# Designing a nanobody against YosR

The surface covered by this nanobody lies on YosR, an SPbeta prophage-derived thioredoxin-like protein from Bacillus subtilis. It combines helical residues with neighbouring loops and is largely nonpolar, with a few polar and charged side chains.

Target sequence: MRLIKLEQPNCNPCKMVSNYLEQVNIQFETVDVTQEPEVAARFGVMGVPVTILLSDQGEEVNRSVGFKPNELDELLKELR

Starting nanobody: QWQLVESGGGLVQAGGSLRLSCTASGFTISDYNLGWYRQTAGNEREWVALITSRGYTGYADSVKGRFTISRDNAKNTVYLQMNSLKPEDTAVYYCTASLGFVFDPEDFYWGQGTPVTVSS

Here is the predicted structure of the unmutated complex.
């Protein structure tokens, strides 16, 4: 499983999610939806940040919208 | 002022089709991402379909292959073609517009909703 974070430039909540994941030493990929809007469309994302837990096949397992540390912690438990 | 107005809802038999329209006034949709959501009583709005300003589309798994979102910027209108309708598709359908990828859905433009009832 892997984490991706959909984000855009000049987004304070996006930075808060990244800072949190870095503090707990979790690897994640980022997608700038202003450069790759097709990814936002694929996952039904009209507002960022959205952190998505993906299966090895690239299917969504779960997500967290905005900056919510408790929700992010639940995603991290499932990474295992 | 600005407004989004949905139309095309109604009562239809299971297996039937409807086309929803949503026309914007007071702004032009060409630079906006547009979406359709639906809501049943007592539940939060559920995402159905999205079309970006650049024309990329996405669909909820429950409607893939049955629903098609499209936009006509010249008519300032977004459409949702709904085929092979099921009773589970019964809801109030809302269109929405967003300039860029706004963080809070309460900052989106929202329509008033158009009810769709699918009977067996």
């Amino acid at each position: 499983m892997r984490l991706i974070k959909l984000e855009q430039p000049n987004c304070n909540p996006c930075k808060m999610v990244s800072n949190y994941l870095e503090q707990v030493n979790i690897q994640f990929e980022t997608v700038d939806v202003t450069q790759e809007p097709e990814v936002a469309a694929r996952f039904g994302v009209m507002g960022v940040p959205v952190t998505i837990l993906l299966s090895d096949q690239g299917e969504e397992v779960n997500r967290s919208v905005g900056f919510k540390p408790n929700e992010l912690d639940e995603l991290l438990k499932e990474l295992r | 002022q600005w407004q989004l107005v949905e139309s095309g809802g109604g009562l239809v038999q299971a297996g039937g089709s409807l086309r929803l329209s949503c026309t914007a006034s007071g702004f032009t949709i060409s630079d906006y991402n547009l979406g359709w959501y639906r809501q049943t009583a007592g539940n939060e709005r559920e995402w159905v379909a999205l079309i970006t300003s650049r024309g990329y589309t996405g669909y909820a798994d429950s409607v893939k292959g049955r629903f098609t979102i499209s936009r006509d910027n010249a008519k300032n209108t977004v459409y949702l073609q709904m085929n092979s309708l099921k009773p589970e598709d019964t809801a109030v359908y809302y269109c929405t517009a967003s300039l860029g990828f706004v963080f809070d859905p309460e900052d989106f433009y929202w329509g008033q909703g158009t009810p769709v009832t699918v009977s067996s």

Residues are numbered sequentially along each chain, without an antibody scheme. Initially, the binder's CDR2 lay against target Pro37, Glu38 and Ala41, while its CDR3 gathered around target Met46. All structures and outcomes came from computed comparisons, and none was measured. Each step made replacements in the binder, starting from the best design so far, called the baseline.

## Step 1: Leu34 to Val, Val102 to Ile

With these replacements, predicted affinity increased relative to the starting design, and both were carried forward.

Binder position 34, in CDR1, only grazed target Met46 before and after. In CDR3, Ile102 lost valine's backbone hydrogen bond to that methionine. However, binder Ser98 and Phe101 gained hydrogen bonds to the backbones of target Met46 and Val48, respectively, and binder Tyr37 met Met46 as binder Phe108 withdrew. The loop may have settled better, though neither replacement can be credited alone.

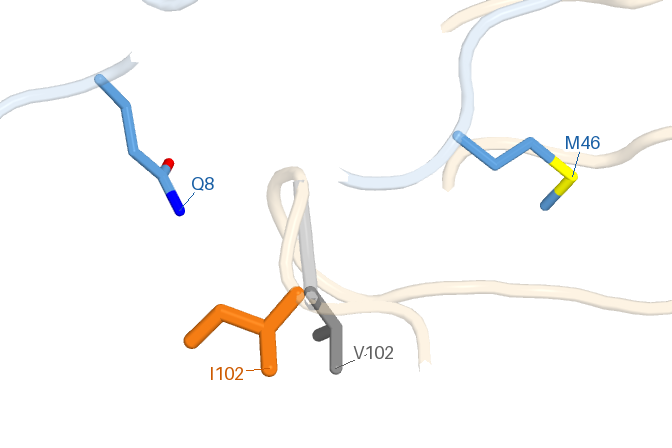
Val102 to Ile near target Gln8 and Met46, with the old side chain gray, the new one orange and target residues blue. Only one of the repeated predictions is pictured each time, with dashes for its possible hydrogen bonds; the text follows the consensus of the predictions, so the two can differ.

## Step 2: Tyr56 to Asn, Ala97 to Tyr

Modelling suggested that this pair may render the binder less potent, so the baseline stayed.

In CDR2, Asn56 still lay against target Pro37 and Glu38, while Tyr97 in CDR3 brushed target Met46 as alanine had. Binder Phe103 even gained packing. The contacts leave the decline unexplained, although asparagine offers proline less surface than an aromatic ring does.

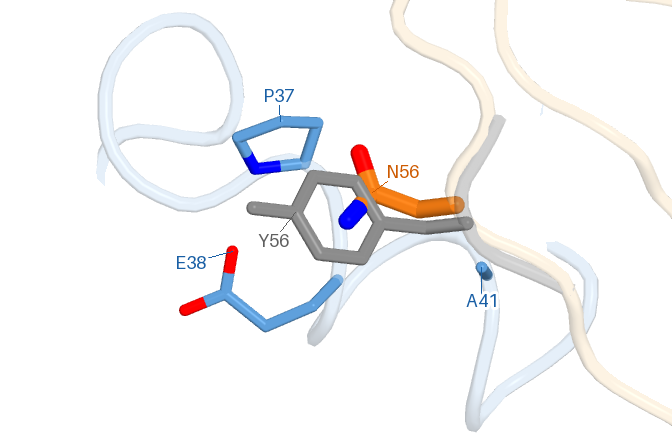
Tyr56 to Asn beside target Pro37, Glu38 and Ala41.

## Step 3: Phe101 to Trp, Phe103 to His

In silico, these CDR3 replacements raised affinity, and both entered the baseline.

Binder Phe101 had contacted target Val33, Ala40, Met46 and Val48. Tryptophan kept those partners, added target Thr34, Pro37, Val45 and Gly47, and hydrogen-bonded to the Val45 backbone, while its own backbone bonded to target Gln8. Its larger ring system and NH donor plausibly suited a nonpolar site with exposed backbone. Binder position 103 meanwhile moved from target Met46 to Pro13, and binder Phe108 returned to Met46. The two replacements' contributions were not separated.

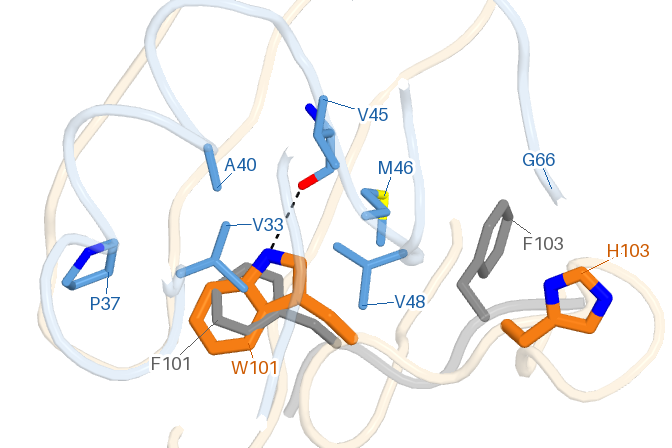
Phe101 to Trp and Phe103 to His among target Val33, Pro37, Val45, Met46 and Val48.

## Step 4: Leu50 to Ala, Phe108 to Asn

Computationally, the binder carrying this pair bound much less favorably than the baseline and was dropped.

No reliable pose emerged. Binder Leu50 in CDR2 had covered target Ala41, Gly44 and Met46, and binder Phe108 had also touched Met46. Shortening one and making the other polar probably stripped nonpolar cover from the methionine.

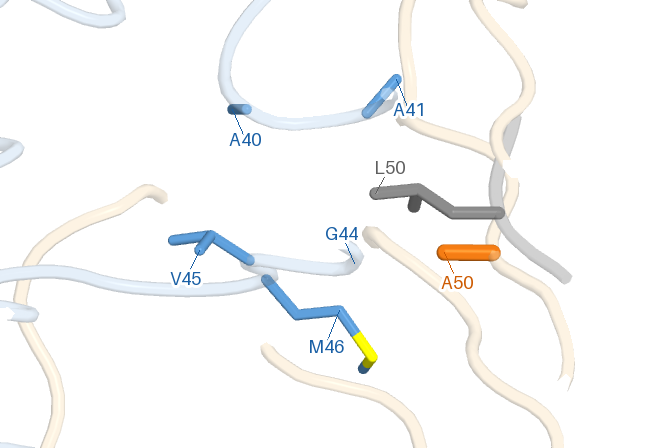
Leu50 to Ala near target Ala41, Gly44 and Met46.

## Step 5: Trp101 to Leu, His103 to Phe

This variant's predicted affinity fell far below that of the baseline, which was retained.

The binder could not be placed confidently. Phenylalanine at binder position 103 had been tolerated earlier, so suspicion fell on Leu101, which can neither span tryptophan's broad footprint nor donate its side-chain hydrogen bond to target Val45.

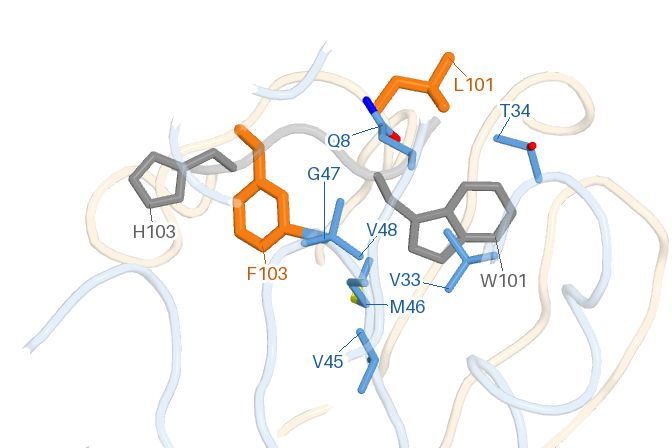
Trp101 to Leu and His103 to Phe near target Gln8, Val33, Val45 and Met46.

## Step 6: Arg54 to Leu, Thr96 to Leu

The prediction was that two leucines here may make the binder much less potent, and neither was kept.

Binder Arg54 in CDR2 had rested on target Pro37, which leucine scarcely reached. Leu96 in CDR3 maintained contact with target Met46. Although binder His103 gained packing, binder Thr52 left Pro37, and the hydrogen bonds from binder Ser98 to Met46 and binder Trp101 to target Gln8 disappeared. Added hydrophobicity apparently did not make up for altered shape.

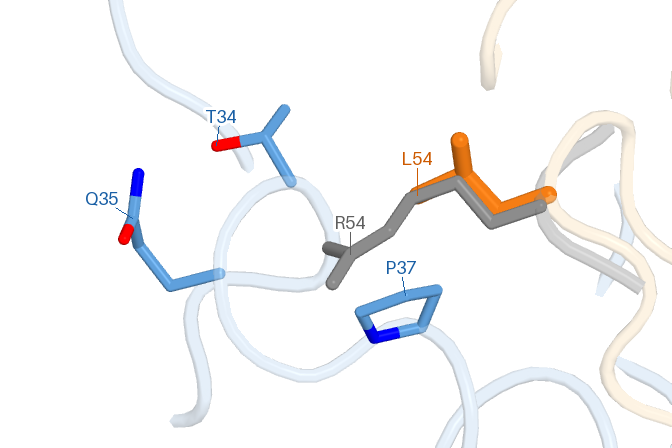
Arg54 to Leu beside target Thr34, Gln35 and Pro37.

## Step 7: Thr52 to Val, Thr57 to Arg, Trp101 to Ile

In silico, these replacements sharply lowered affinity and were discarded.

The resulting pose was uncertain. In CDR2, Thr52 had contacted target Pro37, and Thr57 had skimmed target Ala41. Exchanging the broad ring of binder Trp101 for a small branched side chain was a plausible cause, though the lost hydroxyl and added charge in CDR2 may have contributed.

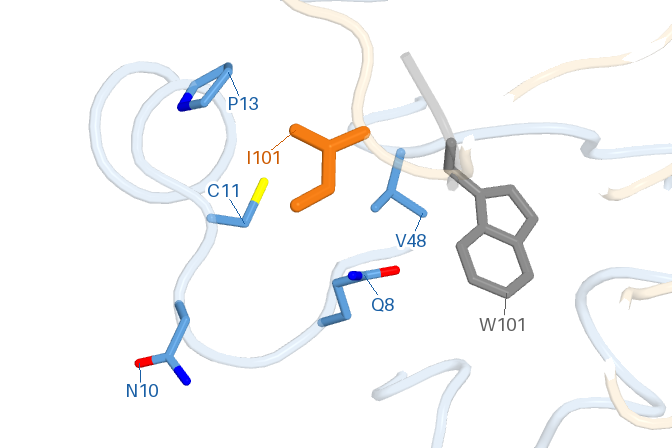
Trp101 to Ile, with the old binder overlaid on the new pose, near target Gln8, Cys11, Pro13 and Val48.

## Step 8: Arg54 to Met, Tyr56 to Ile

Computed binding for this CDR2 variant was far less favorable, leaving the baseline unchanged.

Binder Ile56 still met target Pro37 and Glu38, but Met54 made no lasting contact. Binder Thr52 also lost Pro37, and binder Trp101 lost target Thr34 and its bond to target Gln8. New contacts from binder His103 to target Val48 and Pro49 seemingly could not offset the looser fit around the proline.

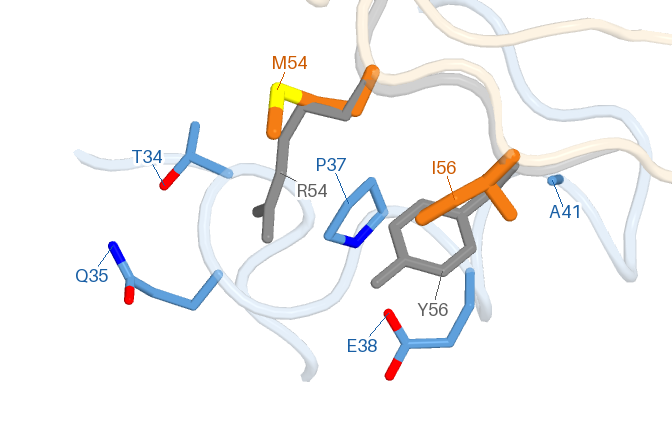
Tyr56 to Ile and Arg54 to Met near target Pro37, Glu38 and Ala41.

## Step 9: Thr96 to Lys, Gly100 to Ile, Phe108 to Val

With these CDR3 replacements, predicted affinity decreased greatly, and the baseline stood.

Binder Lys96 still touched target Met46 but brought a charge near its nonpolar side chain. Ile100, like glycine, only grazed it, and the smaller Val108 lost contact. Binder Trp101 also slipped off target Thr34 and Pro37, suggesting that the disturbance spread along the loop.

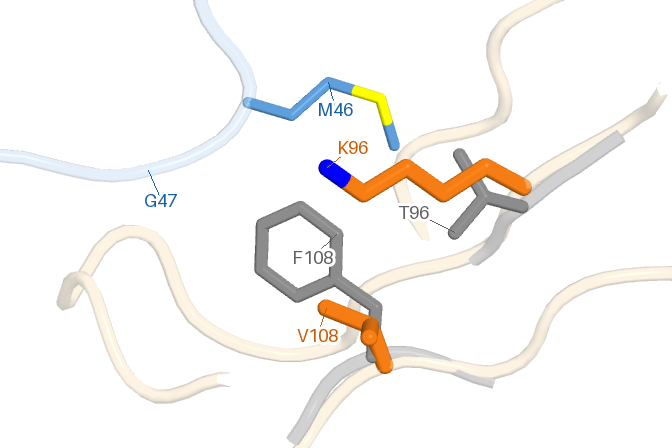
Thr96 to Lys and Phe108 to Val beside target Met46 and Gly47.

## Step 10: Leu50 to Asp, Ile102 to Ser

Modelling indicated that this pair may leave the binder far less potent, so it was rejected.

There was no dependable pose to inspect. Binder Ile102 had made only glancing contacts, whereas Leu50 had sat against target Ala41, Gly44 and Met46. Burying aspartate on that uncharged patch would probably be costly, since it must shed water without gaining a counter-charge.

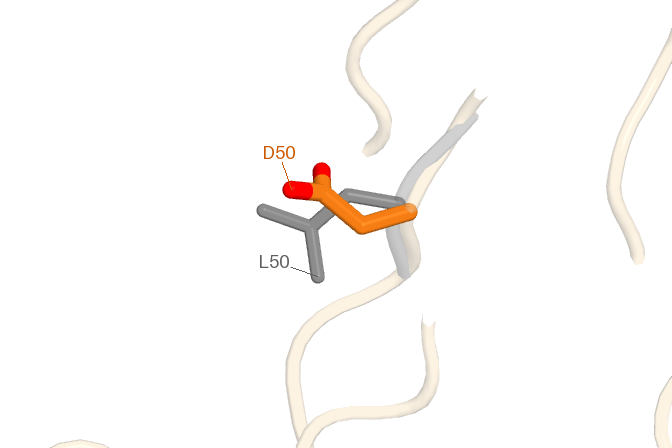
Leu50 to Asp, with the old binder overlaid on the new pose and no target residue near enough to draw.

## Step 11: Tyr56 to Asn, Trp101 to Asn

In silico, the two asparagines lowered affinity steeply and were not kept.

The binding geometry was unresolved. Both original rings had contacted target Pro37, and small amides offer little comparable surface. Asn56 had featured in the milder decline of step 2, which suggested that losing binder Trp101 added much of the damage.

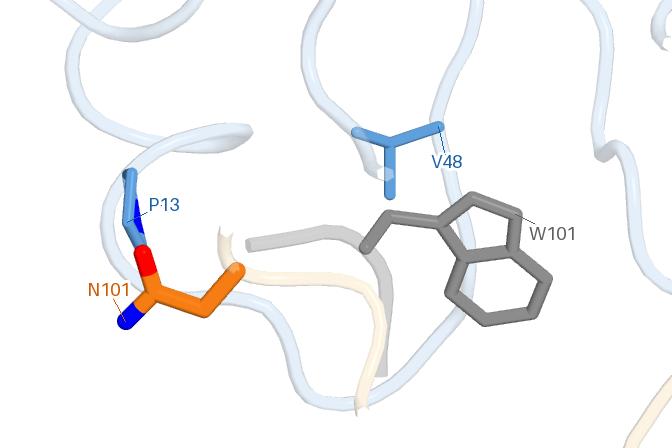
Trp101 to Asn, with the old binder superimposed on the new pose, near target Pro13 and Val48.

## Step 12: Thr52 to Ala, Tyr56 to Arg

Computationally, this variant bound far more weakly than the baseline and was set aside.

Arginine might seem a natural partner for target Glu38, but no trustworthy pose supported a salt bridge. Binder Thr52 and Tyr56 had both leaned on target Pro37, and a methyl group and a flexible charged chain may have covered it poorly.

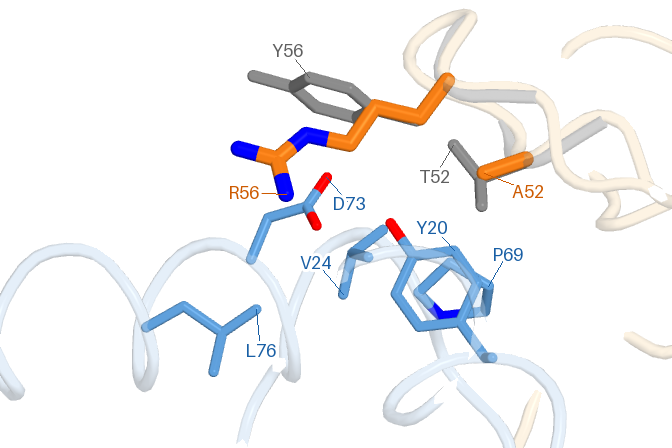
Tyr56 to Arg and Thr52 to Ala, with the old binder overlaid on the new pose, near target Tyr20, Val24 and Asp73.

## Step 13: Gly35 to Ile, Gly58 to Trp

Predicted affinity for this variant dropped far below the baseline, so both glycines stayed.

Gly35 in CDR1 had lightly touched target Met46, and Gly58 in CDR2 had done likewise with target Ala41. Bulky side chains may have crowded the interface or strained the nanobody, but the pose was too uncertain to tell.

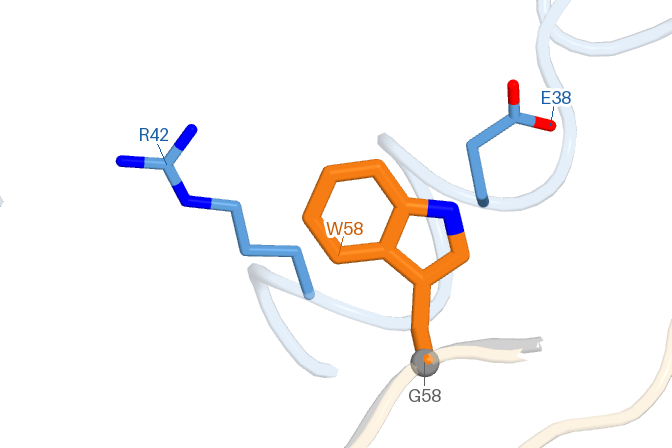
Gly58 to Trp, with the old binder superimposed on the new pose, near target Glu38 and Arg42.

## Step 14: Asn33 to Phe, Gly35 to Leu, Gly100 to Trp

These replacements were predicted to render the binder much less potent, and none was retained.

All three original binder residues, two in CDR1 and one in CDR3, had skirted target Met46. Enlarging them together gave no convincing pose, so their light contacts may not have signalled room to fill.

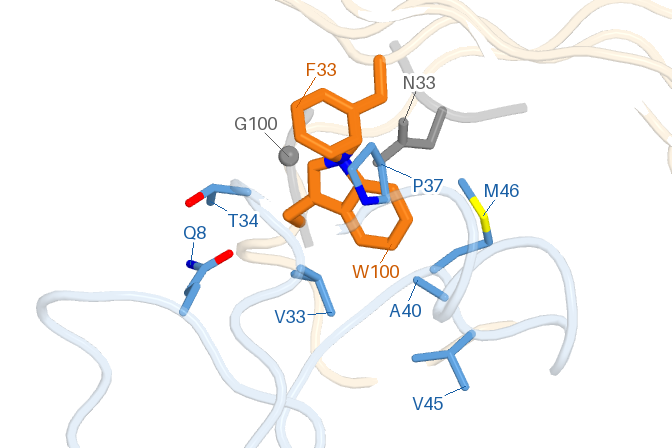
Gly100 to Trp and Asn33 to Phe near target Gln8, Val33, Pro37 and Met46.

## Step 15: Asn33 to Leu, Arg54 to Leu

In silico, this pair greatly reduced affinity, and the baseline remained.

Binder Asn33 had brushed target Met46, and Arg54 had lain against target Pro37. The new contacts could not be established. As in steps 6 and 8, losing arginine's long reach may have mattered, although it was never replaced alone.

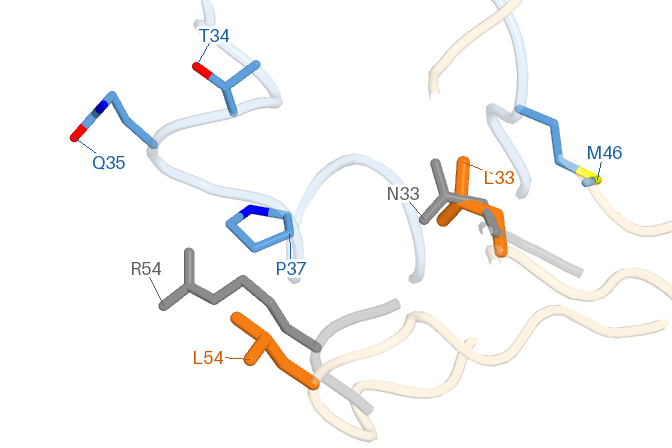
Arg54 to Leu and Asn33 to Leu near target Thr34, Pro37 and Met46.

## Step 16: Val34 to Met, Ile102 to Pro, Asp104 to Asn

Computationally, the binder carrying these replacements bound more favorably and became the baseline.

Binder Met34 still only grazed target Met46, Pro102 kept isoleucine's light contacts with target Gln8, Met46, Gly47 and Val48, and position 104 remained without a stable partner. Binder Ser98 actually lost its hydrogen bond to Met46, so the contacts did not explain the gain. Proline may have stiffened CDR3 in a useful shape, but altered internal packing or the removed charge could also have helped.

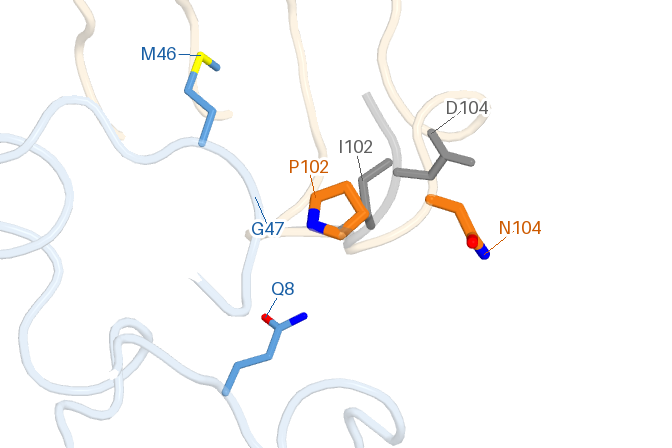
Ile102 to Pro and Asp104 to Asn near target Gln8, Met46 and Gly47.

## Step 17: Ser98 to Ala, Gly100 to Glu, Phe108 to Ala

With these CDR3 replacements, predicted affinity decreased sharply, and they were discarded.

Binder positions 98 and 100 remained marginal contacts of target Met46, with Glu100 also brushing target Gln8. Ala108 lost the ring's packing against Met46, and binder Thr96 left it too. Binder Arg54 and Trp101 lost target Pro37 and Thr34, respectively. These losses apparently outweighed gains that included a backbone hydrogen bond from binder Pro102 to target Val48.

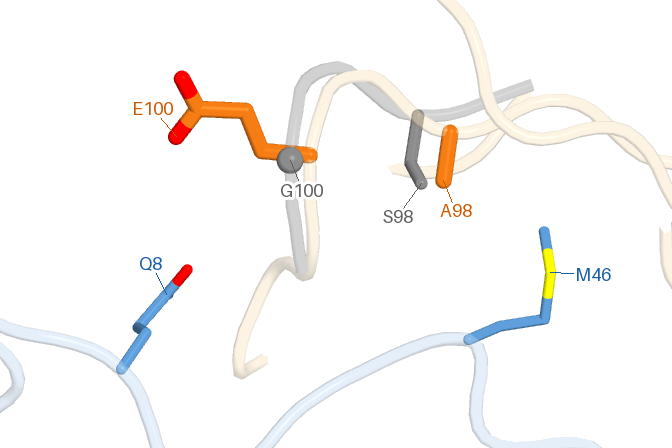
Gly100 to Glu and Ser98 to Ala beside target Gln8 and Met46.

## The resulting design

The best design came from step 16 and was predicted to bind far better than the start. It carried Met34, Trp101, Pro102, His103 and Asn104, and its interface was modelled with confidence.

Final nanobody: QWQLVESGGGLVQAGGSLRLSCTASGFTISDYNMGWYRQTAGNEREWVALITSRGYTGYADSVKGRFTISRDNAKNTVYLQMNSLKPEDTAVYYCTASLGWPHNPEDFYWGQGTPVTVSS

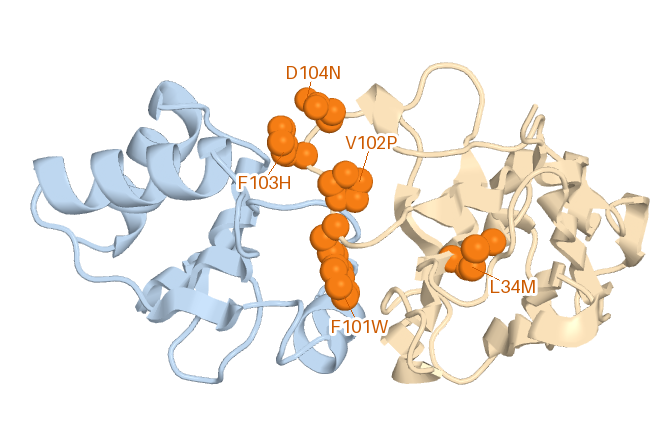
The whole final complex, with the target pale blue, the binder pale orange and side chains that differ from the start as orange spheres.

## What YosR wants from a binder

The predictions favored a large aromatic side chain with a hydrogen-bond donor at binder position 101, where tryptophan reached from target Val33 and Pro37 to the Val45–Val48 loop. They also favored uncharged cover for target Met46, supplied by binder Leu50, Thr96 and Phe108. Around target Pro37, they preferred the binder's small Thr52, long Arg54 and aromatic Tyr56. Binder Trp47 and His103 added packing against target Gly44 and Pro13, respectively.

Because replacements always came in groups, these preferences remain inferences. The predictions argued against swapping binder Trp101 for a nonaromatic residue, shrinking or charging the side chains around target Met46, disturbing CDR2 at target Pro37, and adding bulk at binder glycines 35, 58 and 100.